# Nanobody variants against the ribonuclease VapC

The target was the bacterial ribonuclease VapC: MMFLDTSGLLGILDRRQPGHRDAVTLFTAAPKGVTHSGVVFELVALAESRGLLRHAALDFVDGLHTNPSIEVIHIEEQAYREGLDLLRSHDDKAWSLCDAVSFELMRDRHLFEALTTDHHFEQAGFIRLLTP

The starting nanobody, numbered sequentially along its chain: QVQLQESGGGLVQAGGSLRLSCAASRSSPNIVEMNWYRQPPGMQRELVATIEDDDSITYADSVKGRFTISRDRARNTVYLQMNSLKPEDTGVYYCNAVIAYGDGDYVSVYWGQGTQVTVSS

This is the structural model for those sequences.
Amino acid sequence: MMFLDTSGLLGILDRRQPGHRDAVTLFTAAPKGVTHSGVVFELVALAESRGLLRHAALDFVDGLHTNPSIEVIHIEEQAYREGLDLLRSHDDKAWSLCDAVSFELMRDRHLFEALTTDHHFEQAGFIRLLTP
Amino acid sequence: QVQLQESGGGLVQAGGSLRLSCAASRSSPNIVEMNWYRQPPGMQRELVATIEDDDSITYADSVKGRFTISRDRARNTVYLQMNSLKPEDTGVYYCNAVIAYGDGDYVSVYWGQGTQVTVSS
């Protein structure tokens, strides 16, 4: 079971990414994947800022919701507050709020591996499955 | 948005046959491949068969010669004929459809909910 981060999902969506093949292989082999709505917001914003096709990104998100092995957790007030608290207690780190929510979710679900290229996951004590 | 529905699973004796169907809610000219995967109990999901838009077909080694993938374009349906079934073929079978955008630069993937296949000895 793995956590699905923004950079990992982008690696699947965009075949031009150097890690596309590795991301697809890890993603389809995994028995279960977990992500959250903050990652989905980030992915769509990132696709927009990079000039990717909007409808491709939106259909990709729709497709995630059809995958029976993927749980997309909708962030609510408690998860949001826990993320803010984590950032306050780690003011020496350059973690985003999305990262902090991801890290708390991974702890709560006993997830050790993330489909990500982001070294912040290693800083938080998790295994980063993709190379930049 | 494409919705996929698998059917045709069930309980069958070793040596028997089943035919799975995966019906898409609509045709899409951008579907570049359709796949069958299976997930055996407690194991990772594995690719079983692929049919590409140009009708190129690929099988996993474990099913070659026993399984046949085919497509009915008029019904937007892909089939998996499974012959000479073995207990190790037991699992949940999923179909998916891969849709390409921007001259193939981007992909989305839609999955069905799966159909159970159980092969008793």

All structures and binding outcomes described here were computed, not measured.

## 1. Positions 105 and 110

The first variant put threonine in place of Asp105 and isoleucine in place of Tyr110, both in the binder's CDR3. Asp105 made a backbone-to-backbone hydrogen bond with target Arg15 and lay against Arg16. Tyr110 hydrogen-bonded to the target's Asp59 backbone and rested on Asp62 and Gly63.

The pair was predicted to weaken binding greatly. No reliable complex emerged, and either replacement could have been responsible. The starting design remained the reference, the best design so far.

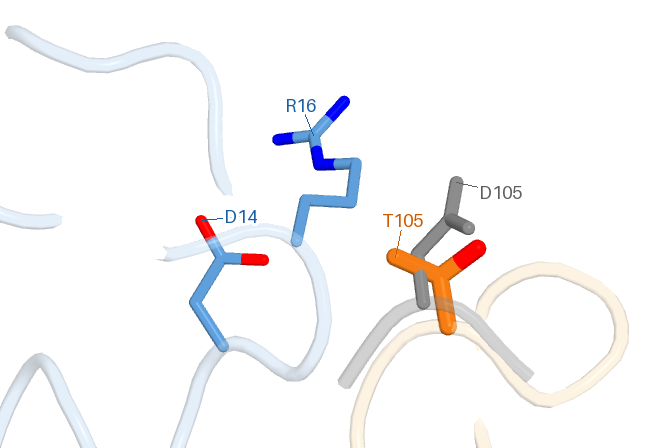
Threonine in place of Asp105 near target Asp14 and Arg16, with the old side chain gray, the new one orange and target residues blue. In every panel, a dashed line is a polar contact in that particular model; the discussion ignores those that don't recur across predictions.

## 2. Positions 107 and 109

Next came glutamine in place of Val107 and isoleucine in place of Val109. Val107 paired its backbone with target Leu13 and leaned on Arg15, while Val109 only grazed Gly63, Leu64 and Thr66.

Modelled with the target, this variant appeared to bind more strongly and became the reference. Gln107 kept the old contacts, hydrogen-bonded to target Arg15 and reached His20; Ile109 stayed peripheral. The binder's framework also engaged, with Tyr37 on target Thr28, Gln39 on Pro31 and Arg45 pairing backbones with Ala29. Glutamine's longer, polar side chain plausibly helped, though the replacements were not separated.

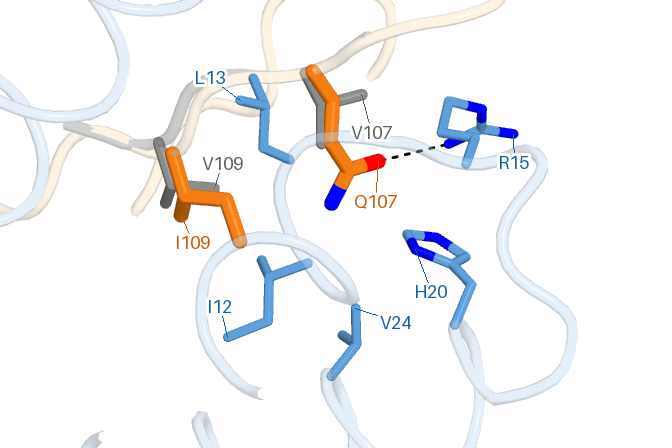
Glutamine and isoleucine in place of Val107 and Val109, with target Ile12, Leu13, Arg15, His20 and Val24.

## 3. Positions 103 and 108

This variant had glycine in place of Asp103, which had no lasting target contact, and alanine in place of Ser108, which sat against target Asp59 and Phe60.

The binder was expected to bind more tightly, and both replacements were carried forward. Their contacts were unchanged, leaving the gain unexplained. Alanine may suit the phenylalanine better, or glycine may ease the loop's turn.

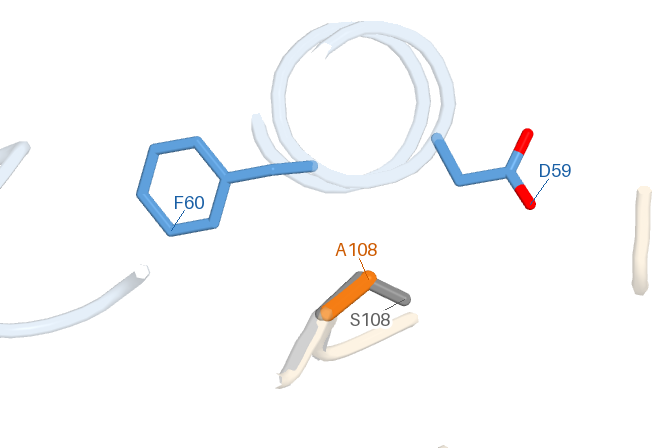
Alanine in place of Ser108 beside target Asp59 and Phe60.

## 4. Positions 101 and 105

Serine went in place of Tyr101 and glutamate in place of Asp105. The tyrosine lay across target His55, Ala56 and Asp59, hydrogen-bonding to the last; the aspartate adjoined Arg15 and Arg16.

The modelled complex was less stable, so the reference stood. Glu105 kept the backbone bond and added a salt bridge to target Arg16, but Ser101 merely brushed Ala56. Losing the tyrosine's contacts probably outweighed the new charge pair.

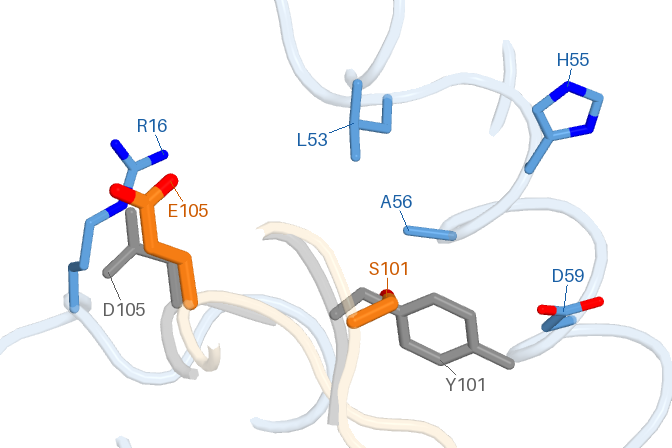
Serine and glutamate in place of Tyr101 and Asp105, with target Arg16, His55, Ala56 and Asp59.

## 5. Positions 101 and 108

Here phenylalanine stood in place of Tyr101, the hydrogen-bond partner of target Asp59, and isoleucine in place of Ala108, which touched Asp59 and Phe60.

The prediction was a step back from the reference. Phe101 lost the hydrogen bond and settled on target Leu52 and Ala56, while Ile108 kept alanine's partners. Binder Tyr106 traded target Leu53 for Leu13, and binder Tyr110 lost its Asp59 bond and Asp62 contact. The missing hydroxyl or the added bulk may have shifted the loop.

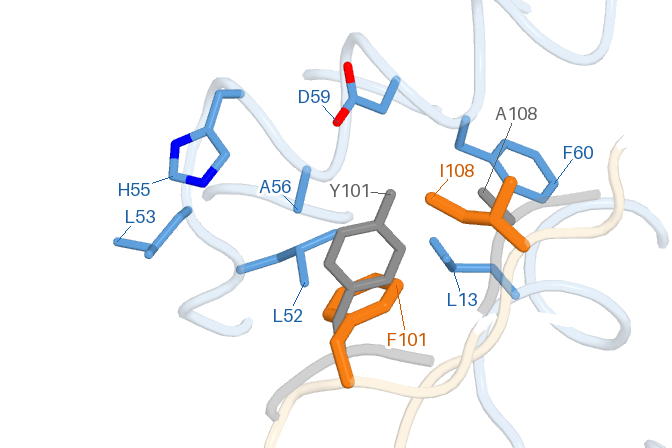
Phenylalanine and isoleucine in place of Tyr101 and Ala108, with target Leu52, Ala56, Asp59 and Phe60.

## 6. Positions 101 and 110

This variant carried glutamate in place of Tyr101 and lysine in place of Tyr110. Both tyrosines hydrogen-bonded to target Asp59, one also covering His55 and Ala56, the other Asp62 and Gly63.

The computed effect was to weaken binding severely, with no dependable pose. Two rings were gone from the target's helix, and Glu101 would probably have been repelled by Asp59.

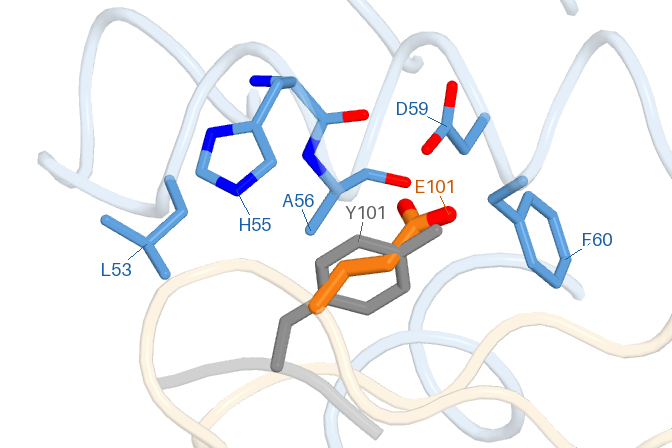
Glutamate in place of Tyr101, overlaid on the reference pose near target His55, Ala56 and Asp59.

## 7. Position 105

Valine was tried alone in place of Asp105, which bonded through its backbone to target Arg15 and lay against Arg16.

The replacement was predicted to reduce binding sharply and was dropped. Val105 kept both contacts, so they offered no explanation. The negative charge may matter beside two arginines, or a side chain branched at its first carbon, like the earlier threonine, may strain the loop.

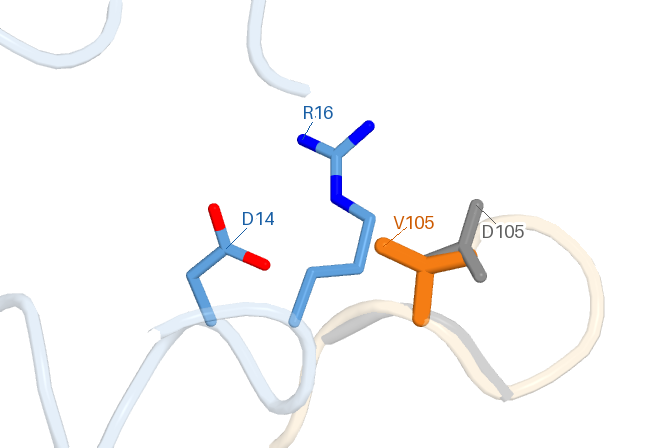
Valine in place of Asp105 near target Asp14 and Arg16.

## 8. Positions 108 and 109

Aspartate went in place of both Ala108 and Ile109. The alanine rested on target Asp59 and Phe60, and the isoleucine lightly touched Ile12, Gly63, Leu64 and Thr66.

This variant looked a much weaker binder in the model, which could not place it reliably. Two carboxylates would probably be costly to bury on this largely nonpolar patch, especially beside target Asp59.

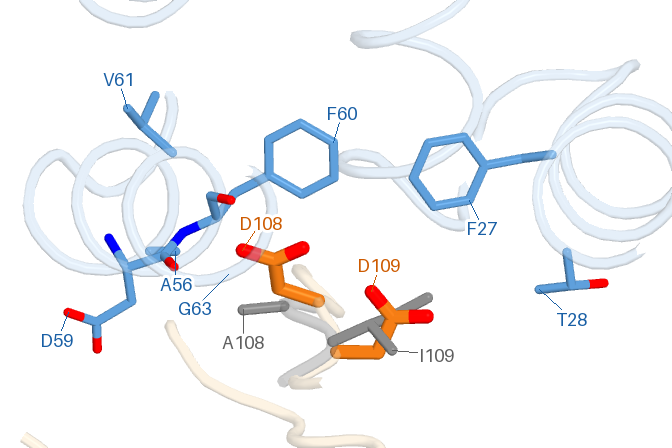
Aspartates in place of Ala108 and Ile109, overlaid on the reference pose with target Phe27, Asp59, Phe60 and Gly63.

## 9. Positions 101 and 105

Phenylalanine in place of Tyr101 was now combined with leucine in place of Asp105. The old residues met target His55, Ala56 and Asp59, and Arg15 and Arg16, respectively.

The binder was expected to hold less tightly, and neither replacement was kept. Phe101 preserved the packing but not the hydrogen bond, although binder Tyr110 gained one to target Asp59. Leu105 retained the aspartate's contacts. The lost hydroxyl, the lost charge or both could account for the decline.

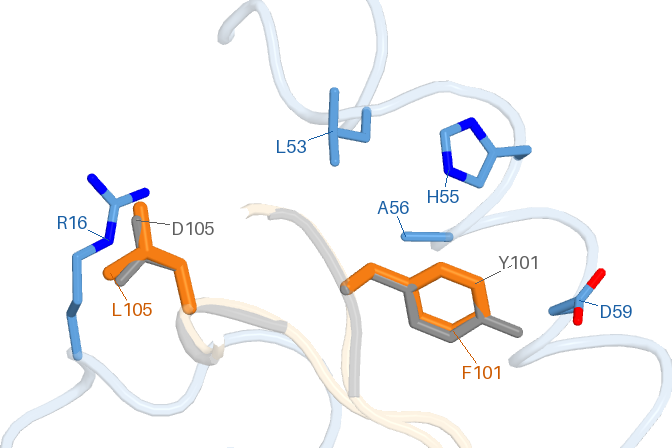
Phenylalanine and leucine in place of Tyr101 and Asp105, with target Arg16, His55, Ala56 and Asp59.

## 10. Position 31

In the binder's CDR1, arginine went in place of Ile31, which made no persistent contact with the target.

The predicted complex was more stable, and this variant became the reference. Arg31 made no persistent contact either, so any benefit was presumably indirect, perhaps through loop conformation or overall charge.

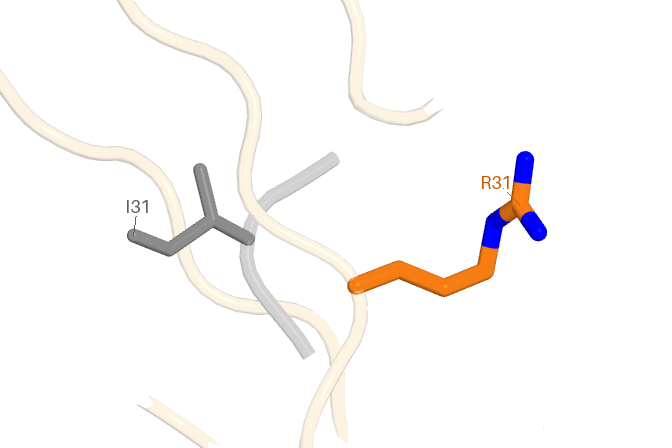
Arginine in place of Ile31, with no target residue near enough to show.

## 11. Position 110

Phenylalanine was put in place of Tyr110, which hydrogen-bonded to the target's Asp59 backbone and lay on Asp59, Asp62 and Gly63.

The prediction was about level with the reference, which was retained. Phe110 lost the hydrogen bond but kept the packing, suggesting that the ring mattered more than the hydroxyl.

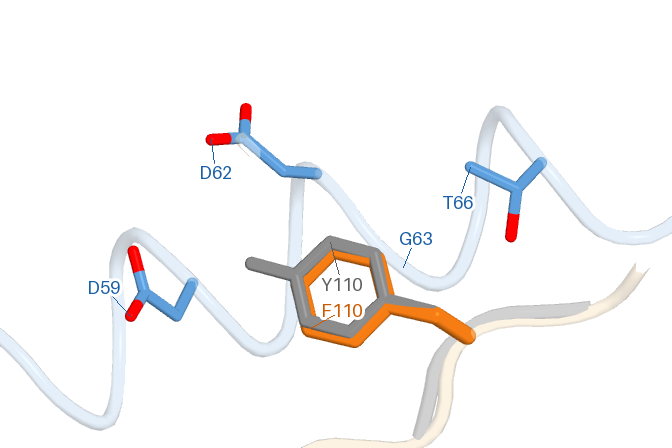
Phenylalanine in place of Tyr110 against target Asp59, Asp62 and Gly63.

## 12. Position 106

This variant had aspartate in place of Tyr106. The tyrosine nestled among target Asp14, Arg16, Leu52, Leu53 and Ala56 and hydrogen-bonded to Arg16.

The computed effect was a large loss of binding, and no trustworthy pose was found. A short, charged side chain presumably could not fill the space beside the leucines, and it would have sat near target Asp14.

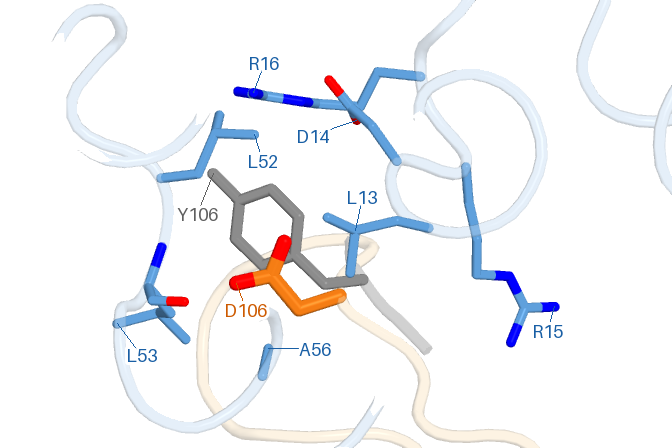
Aspartate in place of Tyr106, overlaid on the reference pose with target Asp14, Arg16, Leu52, Leu53 and Ala56.

## 13. Positions 104 and 108

Tryptophan went in place of Gly104, whose backbone hydrogen-bonded to target Arg15, and histidine in place of Ala108, which faced Asp59 and Phe60.

Together they were predicted to weaken binding drastically, leaving no convincing complex. Position 104 may need glycine's flexibility, or position 108 may lack room for a ring; this variant could not distinguish the two.

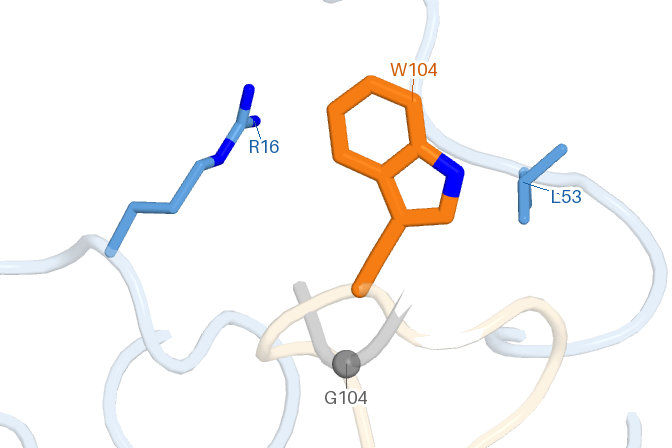
Tryptophan in place of Gly104, overlaid on the reference pose near target Arg16 and Leu53.

## 14. Positions 106 and 110

Histidine stood in place of Tyr106 and asparagine in place of Tyr110. The first tyrosine spanned target Arg16 and the Leu52–Leu53 pair; the second covered Asp59, Asp62 and Gly63.

The variant seemed a far weaker binder when modelled, and its placement was uncertain. Both new side chains could form hydrogen bonds, but probably offered too little nonpolar surface.

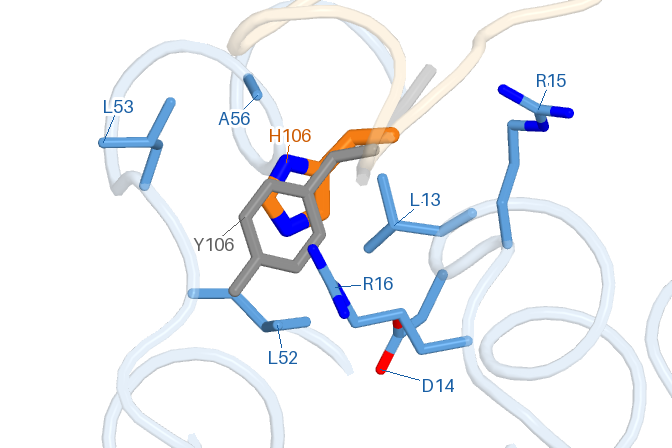
Histidine in place of Tyr106 among target Asp14, Arg16, Leu52, Leu53 and Ala56.

## 15. Positions 107 and 108

Methionine went in place of Gln107 and serine in place of Ala108. In the reference, Gln107 hydrogen-bonded to the backbones of target Ile12 and Leu13 and lay against Arg15 and His20; Ala108 touched Asp59 and Phe60.

The binder was expected to bind less tightly, and the reference stood. Met107 reached target Val24 but lost the Ile12 bond, while Ser108 kept alanine's contacts. Binder Ile109 gained target Phe27 and binder Gln113 gained Pro68, but framework Arg45, Tyr94 and Trp111 each lost a contact. Glutamine's amide may help seat the binder, although the serine could also have contributed.

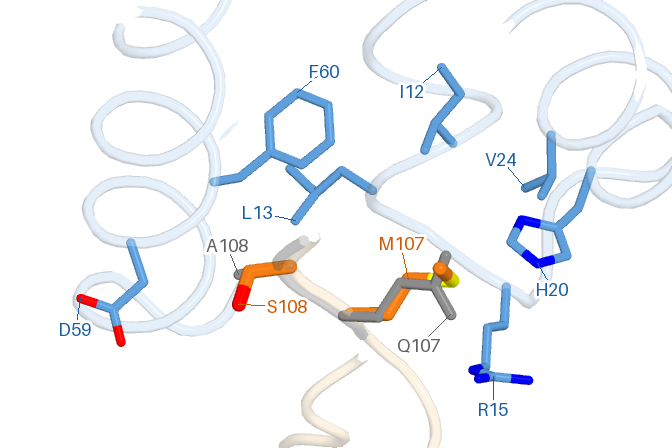
Methionine and serine in place of Gln107 and Ala108, with target Ile12, His20, Val24, Asp59 and Phe60.

## What VapC wants from a binder

The best design was variant 10, carrying Arg31, Gly103, Gln107, Ala108 and Ile109, with a confidently modelled interface and far better predicted binding than the start: QVQLQESGGGLVQAGGSLRLSCAASRSSPNRVEMNWYRQPPGMQRELVATIEDDDSITYADSVKGRFTISRDRARNTVYLQMNSLKPEDTGVYYCNAVIAYGGGDYQAIYWGQGTQVTVSS

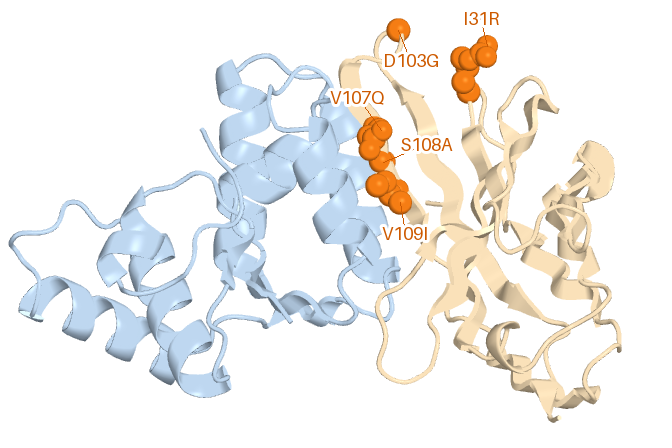
The final complex, with the target pale blue, the binder pale orange and side chains differing from the start as orange spheres.

The predictions favor a CDR3 that pairs its backbone with target Leu13 and Arg15 and sets three aromatic rings against the target. Binder Tyr106 fits between target Arg16 and the two leucines, binder Tyr101 bonds to target Asp59, and position 110 accepts tyrosine or phenylalanine over Asp62 and Gly63. Framework residues, including Arg45 and Trp111, extend the interface to target Thr28–Pro31 and Thr66–Ser69.

Between the binder's rings, the models prefer Gly104, Asp105, a long polar Gln107, a small Ala108 and a nonpolar residue at 109, although of these only position 105 was tested alone. Away from the interface, they favor Arg31, and Gly103 accompanied a gain. They argue against valine at 105, small or charged substitutes for the rings, bulk at 104 or 108, and acidic side chains facing target Asp59 and Phe60.